# Mutating a minibinder against a NifU N-terminal domain protein

Target sequence: MSIYQEIILDHYKHPKNFGEIDKPSKSSRAINTVCGDKIFLTAEIKDNKLINIKFSGTGCAIAVASASLLTENIKGMTVADLRKLDQSFILKLLHIELTPNRLKCALLPLEALHKLTT

Starting binder sequence: DAREVAFEALRAVNNALDLGEILNPEKYEEFLRKMSSLVERLEREARRAGADRRFVDRVKESYRRVVRGPSEEALERLAEDLQEVLRRLQ

Here is the predicted structure of the unmutated complex.
Amino acid sequence: MSIYQEIILDHYKHPKNFGEIDKPSKSSRAINTVCGDKIFLTAEIKDNKLINIKFSGTGCAIAVASASLLTENIKGMTVADLRKLDQSFILKLLHIELTPNRLKCALLPLEALHKLTT
Amino acid sequence: DAREVAFEALRAVNNALDLGEILNPEKYEEFLRKMSSLVERLEREARRAGADRRFVDRVKESYRRVVRGPSEEALERLAEDLQEVLRRLQ
């Protein structure tokens, strides 16, 4: 198991920002119908900045670790900057090679984030 | 229900592939205990749902091949067979 696989496993078992914000200003969901993964985001946005964010749902280790790493690394960003985040941002956080199907699971939290910011 | 069990099984297979669990004896043993339980549950739940037995039987056979000779190819085949069960349960 590589160091990056161990980091992914740690985020799967001990996710950062797991849960739901009570009375959030924005919420969203994304679902991968192929693998059944579901990611929900709840967020507090004030003055066009992301103040706090939590995620919940069910998913494989890749999807959960992606959500954990994403939510840990985006607090304080403006809504405009959040909209600009793309696939390369997620892949830099994960540091592993993924097949196209596994990549879709890795990008599920980013999909939910884009829905949150529109 | 049968769909939820099949999704849970598919996630376990994908985690094993993504994290290289067959290369770690402790992780592989944990995977086998989990998968054995999930395959048994899938058979029961699919029967209750009236699902075509042929697709569940293929999952059971693919799982036996993983047990006999673990490989990425065997895990990928099991994942494909689980995906087919999910398509039939829609």

The target was a NIF system FeS cluster assembly NifU N-terminal domain-containing protein from candidate-phyla bacteria, and the binder was a helical design of 90 residues. All structures and binding outcomes here were computed predictions, not measurements.

The binder's first helix lay across the site. Its F7 rested on target C35 and G36, R11 on target G59 and C60, and N14 on target R102. Binder N15 hydrogen-bonded to target Y12 and the backbone of A61. Further along, binder D18 formed a salt bridge with target R102, and binder L19 sat against Q5, I8 and L9 of a target helix. From the second helix, binder K27 approached target K13.

Each variant was built on and compared with the working design, meaning the best one up to that point. All mutations were in the binder.

## 1. E21L and L86I

Loop residue E21 had no steady contact with the target, and L86 in helix 4 only grazed target V34. With E21L and L86I, the variant outperformed the starting binder in silico and became the working design. L21 brushed target M1, I86 still grazed V34, and binder N15 lost its hydrogen bond to target Y12. A nonpolar side chain may have suited the nearby methionine, but such light contacts explained little, and neither mutation was tested alone.

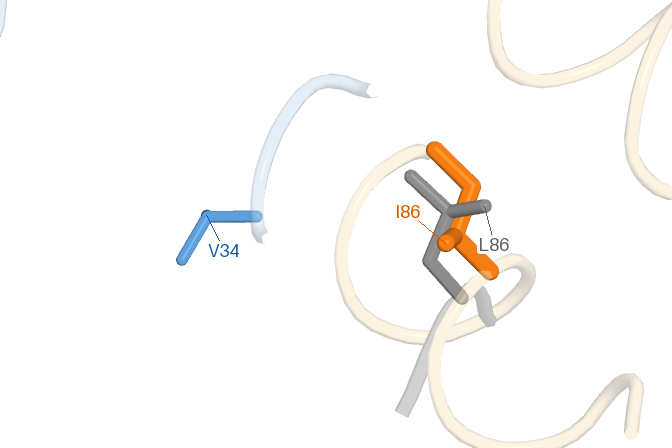
L86I beside target V34, with the old side chain in gray, the new one in orange and the target in blue. Only one of the repeated predictions is pictured each time, with dashes for its possible hydrogen bonds; the text goes by what most predictions agree on, which may be fewer bonds.

## 2. L19Y

L19Y put a tyrosine in helix 1, where leucine had nestled against target Q5, I8 and L9. The mutation was predicted to be very harmful and was dropped. The binder could no longer be placed reliably on the target. A long, rigid aromatic ring probably did not fit a surface that suited a branched aliphatic side chain.

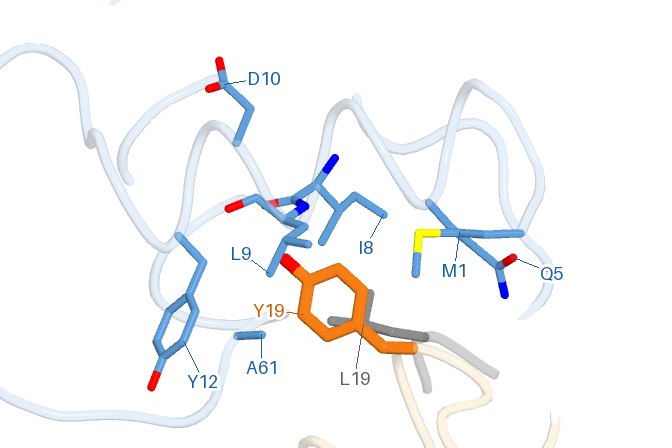
L19Y with nearby target residues, including Q5, I8, L9 and Y12.

## 3. R11K

R11 in helix 1 lay against target loop residues G59 and C60, and R11K preserved its positive charge. This variant was expected to be a weaker binder, so arginine stayed. Lysine touched the same residues, but binder L10 lost the contact it had made with target C35. Charge alone was apparently not enough, and arginine's broad, flat end may have seated the helix better.

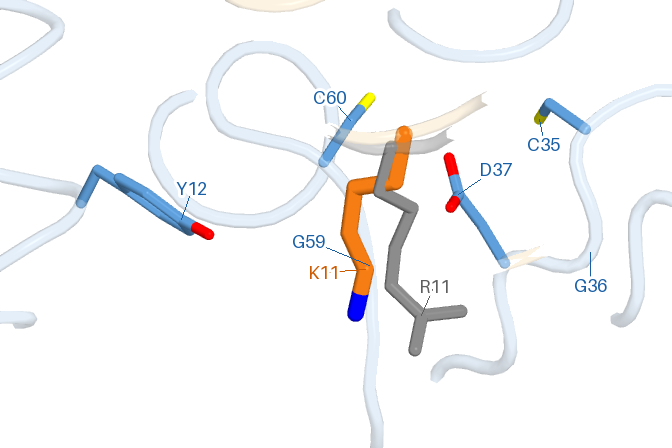
R11K among target C35, G36, D37, G59 and C60.

## 4. F7G

F7G removed the helix 1 ring that covered target C35 and G36. The variant underperformed badly in silico and was discarded. No dependable binding arrangement emerged. Target G36, having no side chain, offered bare backbone for a ring to lie on, and losing that cover was a likely cause. The flexibility of the new glycine may also have loosened the binder's helix.

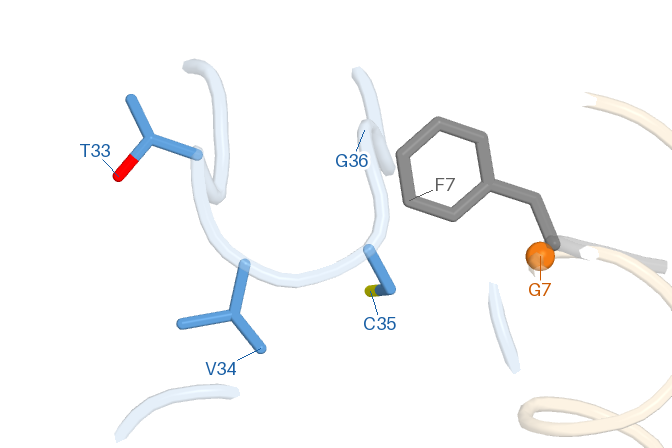
F7G next to target T33, V34, C35 and G36.

## 5. R11A, N14R, D18N and E40R

R11A shortened the side chain on target G59 and C60, and N14R changed the one against target R102. D18N neutralized the aspartate that paired with R102 and touched target I62, while E40R altered a helix 2 position with no lasting contact. Together they were predicted to be severely harmful, and none was kept. The geometry of the complex became uncertain. Removing a negative charge and adding a positive one beside R102 could have turned attraction into repulsion, although the effects could not be separated.

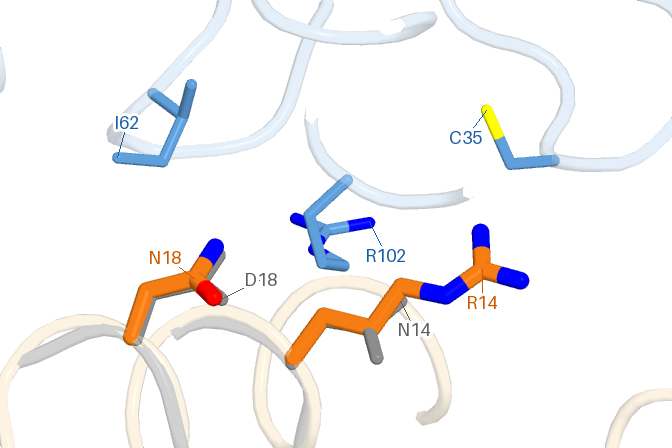
D18N and N14R, laid onto the earlier design's pose, with target C35, I62 and R102.

## 6. K27L

In helix 2, K27 leaned on target L9 and held its positive charge near that of target K13. K27L was expected to give a stronger binder, and it entered the working design. The leucine settled against target M1, while binder D18 lost its close packing with target R102 but kept the salt bridge. Relief of charge repulsion, the new nonpolar contact, or both probably accounted for the gain.

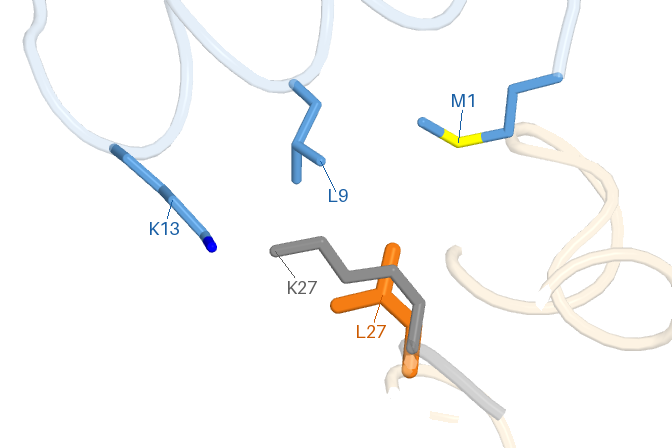
K27L with target M1, L9 and K13.

## 7. L17I

L17I exchanged leucine for its isomer at a helix 1 position that did not steadily touch the target. It was predicted to be harmless but no real help, and the working design stayed as it was. Isoleucine also made no lasting contact, which probably explained the tolerance. Binder D18 regained its packing against target R102 without evident benefit.

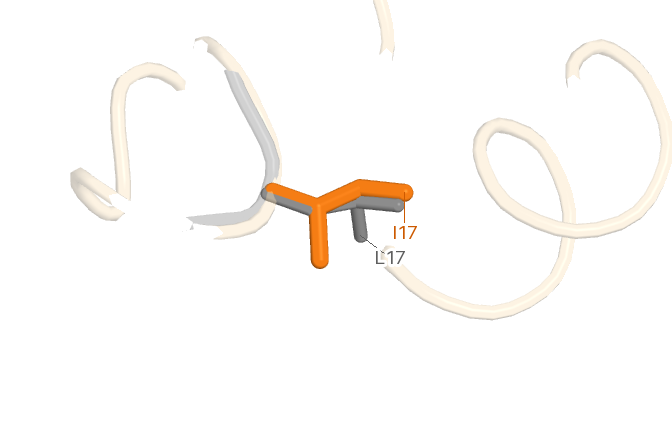
L17I, with no target residue close enough to draw.

## 8. F7W and L27R

F7W enlarged the ring on target C35 and G36, and L27R put a positive charge in place of the leucine on target M1. The pair underperformed in silico and was set aside. W7 kept the contacts of phenylalanine. R27 touched target L9 and formed a salt bridge with target E6, but also came close to target K13. Renewed repulsion may have outweighed the salt bridge, though the bulkier ring could also have contributed.

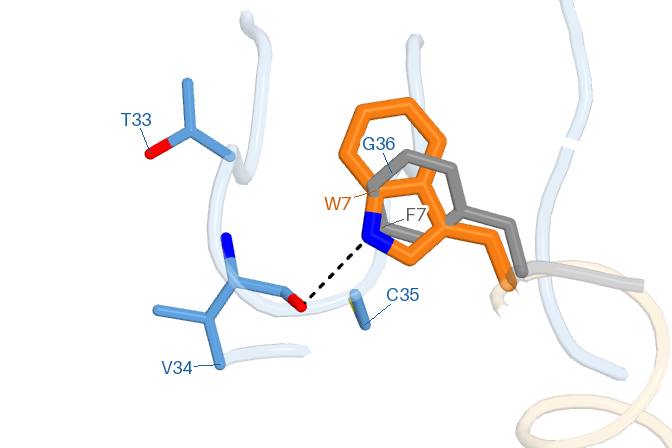
F7W alongside target T33, V34, C35 and G36.

## 9. L17I and A51L

L17I was paired with the loop mutation A51L, and neither original residue had a steady partner on the target. Predicted binding was about the same, so the variant was not adopted. Neither new side chain engaged the target, and the added nonpolar bulk presumably had nothing there to bury itself against.

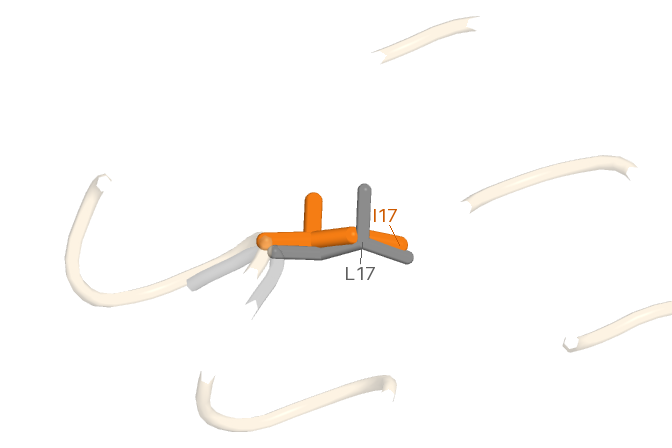
L17I in this variant, with no target residue within drawing range.

## 10. L19A

L19A trimmed the leucine on target Q5, I8 and L9 to a methyl group. A far weaker binder was expected, and leucine was retained. The prediction gave no trustworthy placement on the target. Since alanine favors helices, lost hydrophobic packing was a likelier cause than damage to the binder's fold.

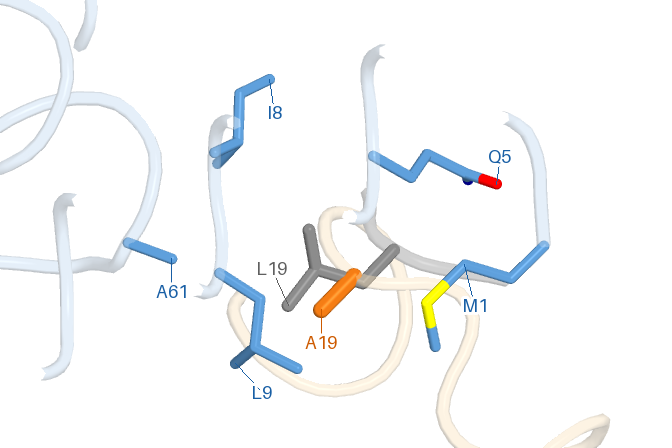
L19A with target M1, Q5, I8, L9 and A61.

## 11. N14S, N15S, D18Y and L19P

N14S shortened a side chain touching target R102, and N15S changed the one hydrogen-bonded to the target A61 backbone. D18Y replaced the salt-bridge partner of R102, and L19P the leucine on target Q5, I8 and L9. In silico, the combination underperformed by a wide margin and was not carried forward. Its contacts could not be assigned with confidence. Proline tends to break helices and tyrosine lacks aspartate's charge, so several causes were plausible.

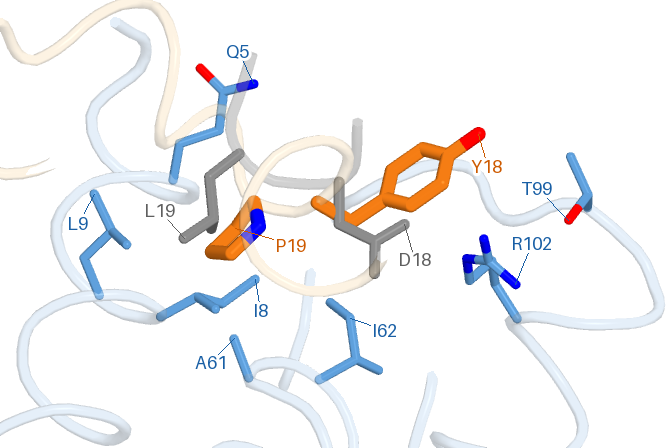
D18Y and L19P near target Q5, I8, L9, I62 and R102.

## 12. L17I, G20S, L23K and K60R

G20S added a hydroxyl-bearing side chain in the loop after helix 1, where glycine had just skimmed target Q5. It came with L17I in helix 1, L23K in the loop and K60R in helix 3, all at positions without steady target contacts. The set was predicted to be helpful, and all four mutations joined the working design.

S20 hydrogen-bonded to target Q5 and K23 lightly touched target M1, while I17 and R60 remained unengaged. The new hydrogen bond was the most plausible source of the gain, particularly as L17I alone had been neutral, but no variant isolated G20S.

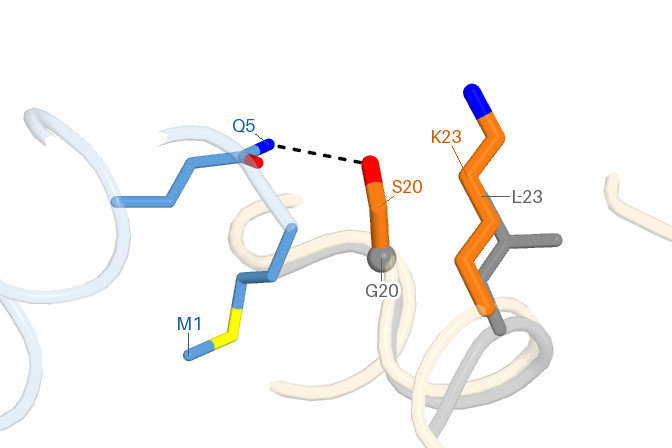
G20S and L23K with target M1 and Q5.

## 13. N14R and L19F

N14R introduced a positive charge at the position touching target R102, and L19F placed a ring where leucine met target Q5, I8 and L9. The result was expected to be a much weaker binder and was rejected. No clear binding mode was found. Repulsion between arginines and crowding by the ring were both possible, and this variant could not distinguish them.

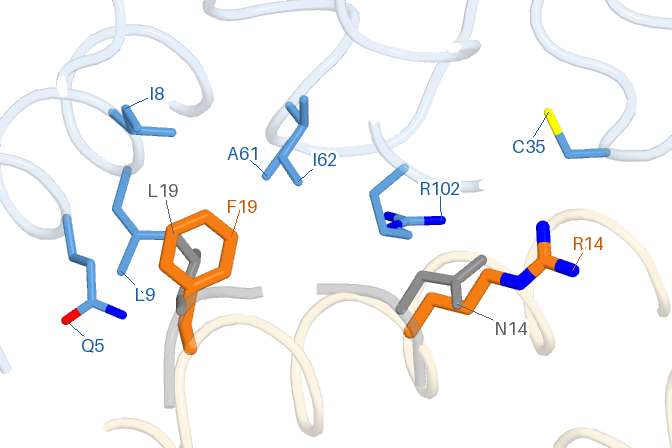
L19F and N14R with target residues including Q5, I8, L9 and R102.

## 14. D18N, L19F, E29V and E72P

D18N removed the charge paired with target R102, and L19F changed the side chain on target Q5, I8 and L9. E29V in helix 2 and E72P in helix 4 replaced glutamates with no regular target contact. The predicted harm was large, and the working design was unchanged. The binder's position was left unresolved. A lost salt bridge, an ill-fitting ring or a proline in a helix could each have played a part.

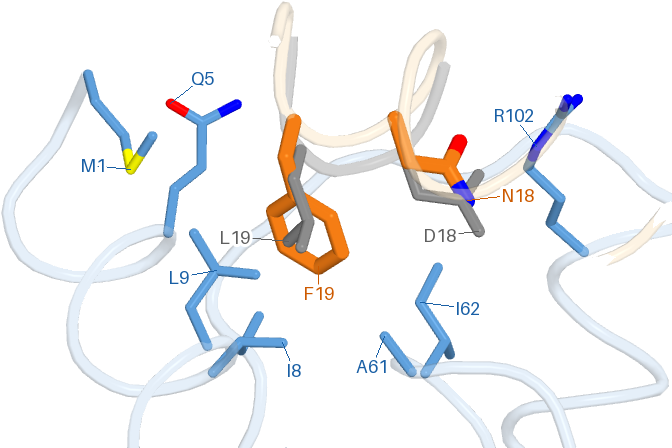
L19F and D18N beside target Q5, I8, L9, I62 and R102.

## 15. F7L and L19F

F7L and L19F swapped two hydrophobic side chains of helix 1: the ring on target C35 and G36, and the leucine on target Q5, I8 and L9. The swap greatly underperformed in silico and was not kept. It yielded no convincing complex. Because the amino acid composition was identical, the placement of each shape seemed to matter more than overall hydrophobicity.

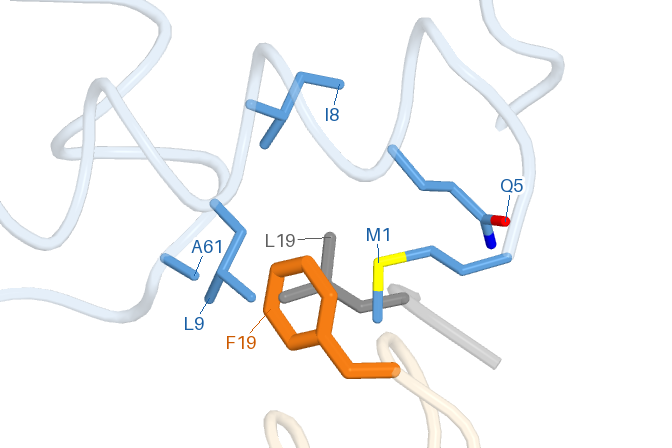
L19F in the double variant, with target M1, Q5, I8, L9 and A61.

## 16. L19F

Here L19F alone replaced the leucine against target Q5, I8 and L9. It was predicted to be strongly harmful, so leucine remained. Again the binder had no reliable placement. This mutation could thus have accounted for the losses in variants 13 to 15, which therefore revealed little about their other mutations. It also suggested that the ring, even without a hydroxyl, was enough to explain the result for L19Y.

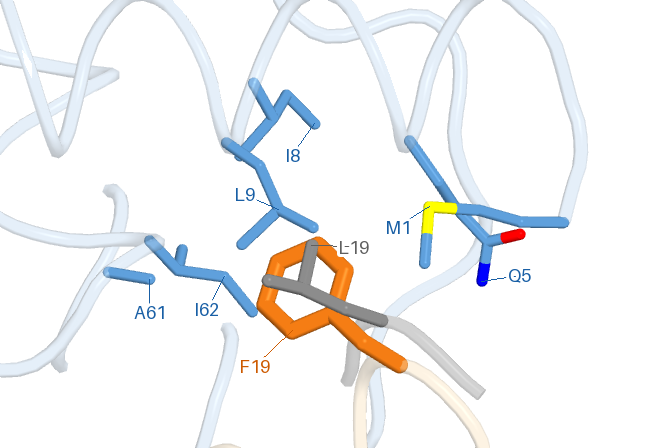
L19F on its own, near target Q5, I8, L9, A61 and I62.

## 17. F7Q, R11H, N15S and I86L

F7Q replaced the ring on target C35 and G36, R11H the arginine on target G59 and C60, and N15S the asparagine on target A61. I86L restored the original residue at a position grazing target V34. This variant was expected to be a far weaker binder and was discarded.

Q7 touched G36 but not C35. H11 hydrogen-bonded to target D37 and the C35 backbone, and lay against target T58, G59 and C60. S15 kept the hydrogen bond to the A61 backbone but lost the packing there, while binder L19 now reached A61, and L86 still skimmed V34. The new polar contacts may have failed to make up for thinner packing at binder positions 7 and 15, but no single mutation could be blamed.

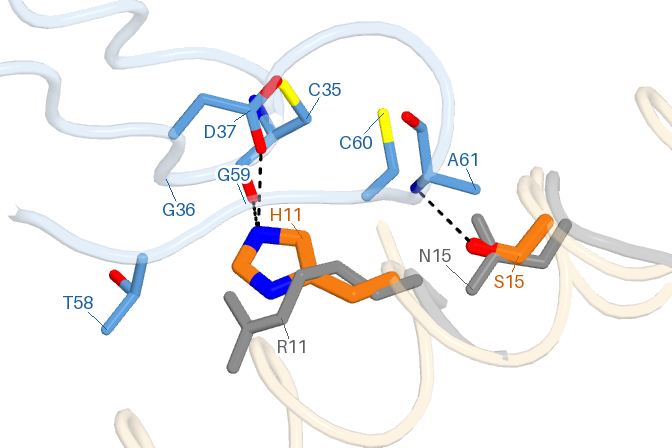
R11H and N15S among target C35, D37, T58, G59, C60 and A61.

## 18. L19Q

L19Q substituted a polar side chain of roughly similar size for the leucine on target Q5, I8 and L9. It underperformed heavily in silico and was left out. No well-defined complex was predicted. Burying an amide against target I8 and L9 would cost it hydrogen bonds to water, so this position probably required nonpolar character as well as a suitable size.

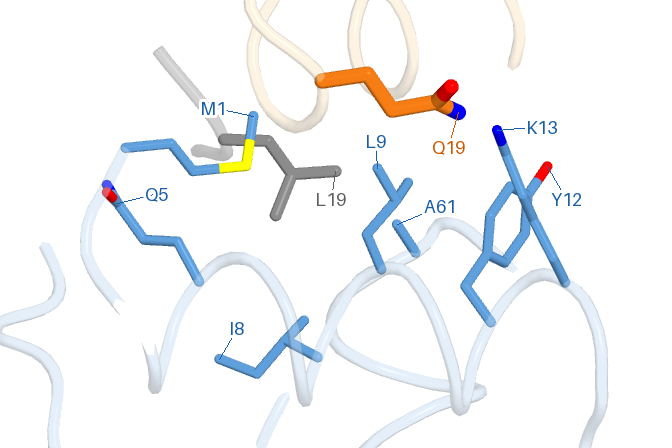
L19Q with surrounding target residues, including Q5, I8, L9 and Y12.

## The final design

Variant 12 was the best overall. It differed from the start by L17I, G20S, E21L, L23K, K27L, K60R and L86I, far outperformed it in silico, and had a confidently predicted interface.

Final binder sequence: DAREVAFEALRAVNNAIDLSLIKNPELYEEFLRKMSSLVERLEREARRAGADRRFVDRVRESYRRVVRGPSEEALERLAEDLQEVIRRLQ

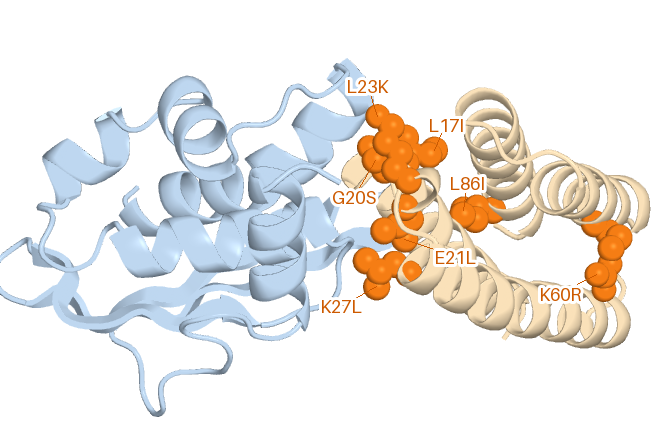
The whole final complex, with the target in pale blue, the binder in pale orange and side chains that differ from the start as orange spheres.

## What this target wanted from a binder

The predictions favored keeping the contact face of helix 1 intact. Binder position 19 called for leucine against target Q5, I8 and L9, since smaller, aromatic and polar replacements each brought large losses. Phenylalanine was preferred at position 7, over target C35 and G36, and arginine did better than lysine at position 11, on target G59 and C60.

The rest of that face comprised L10 on target C35, N14 on target R102, N15 hydrogen-bonded to the target A61 backbone, and the acidic D18, which paired with R102, touched target I62 and bonded to target Q5 through its backbone. The case for these was less direct, because L10 was never mutated and the others changed only in combinations.

The predicted gains came with changes around the rim. A nonpolar residue at binder position 27, against target M1, helped on its own, and a serine at position 20, hydrogen-bonded to target Q5, was part of a favored set. The predictions argued against placing positive charge near target K13, stripping the side chain from binder position 7, or changing the size, shape or polarity of binder L19.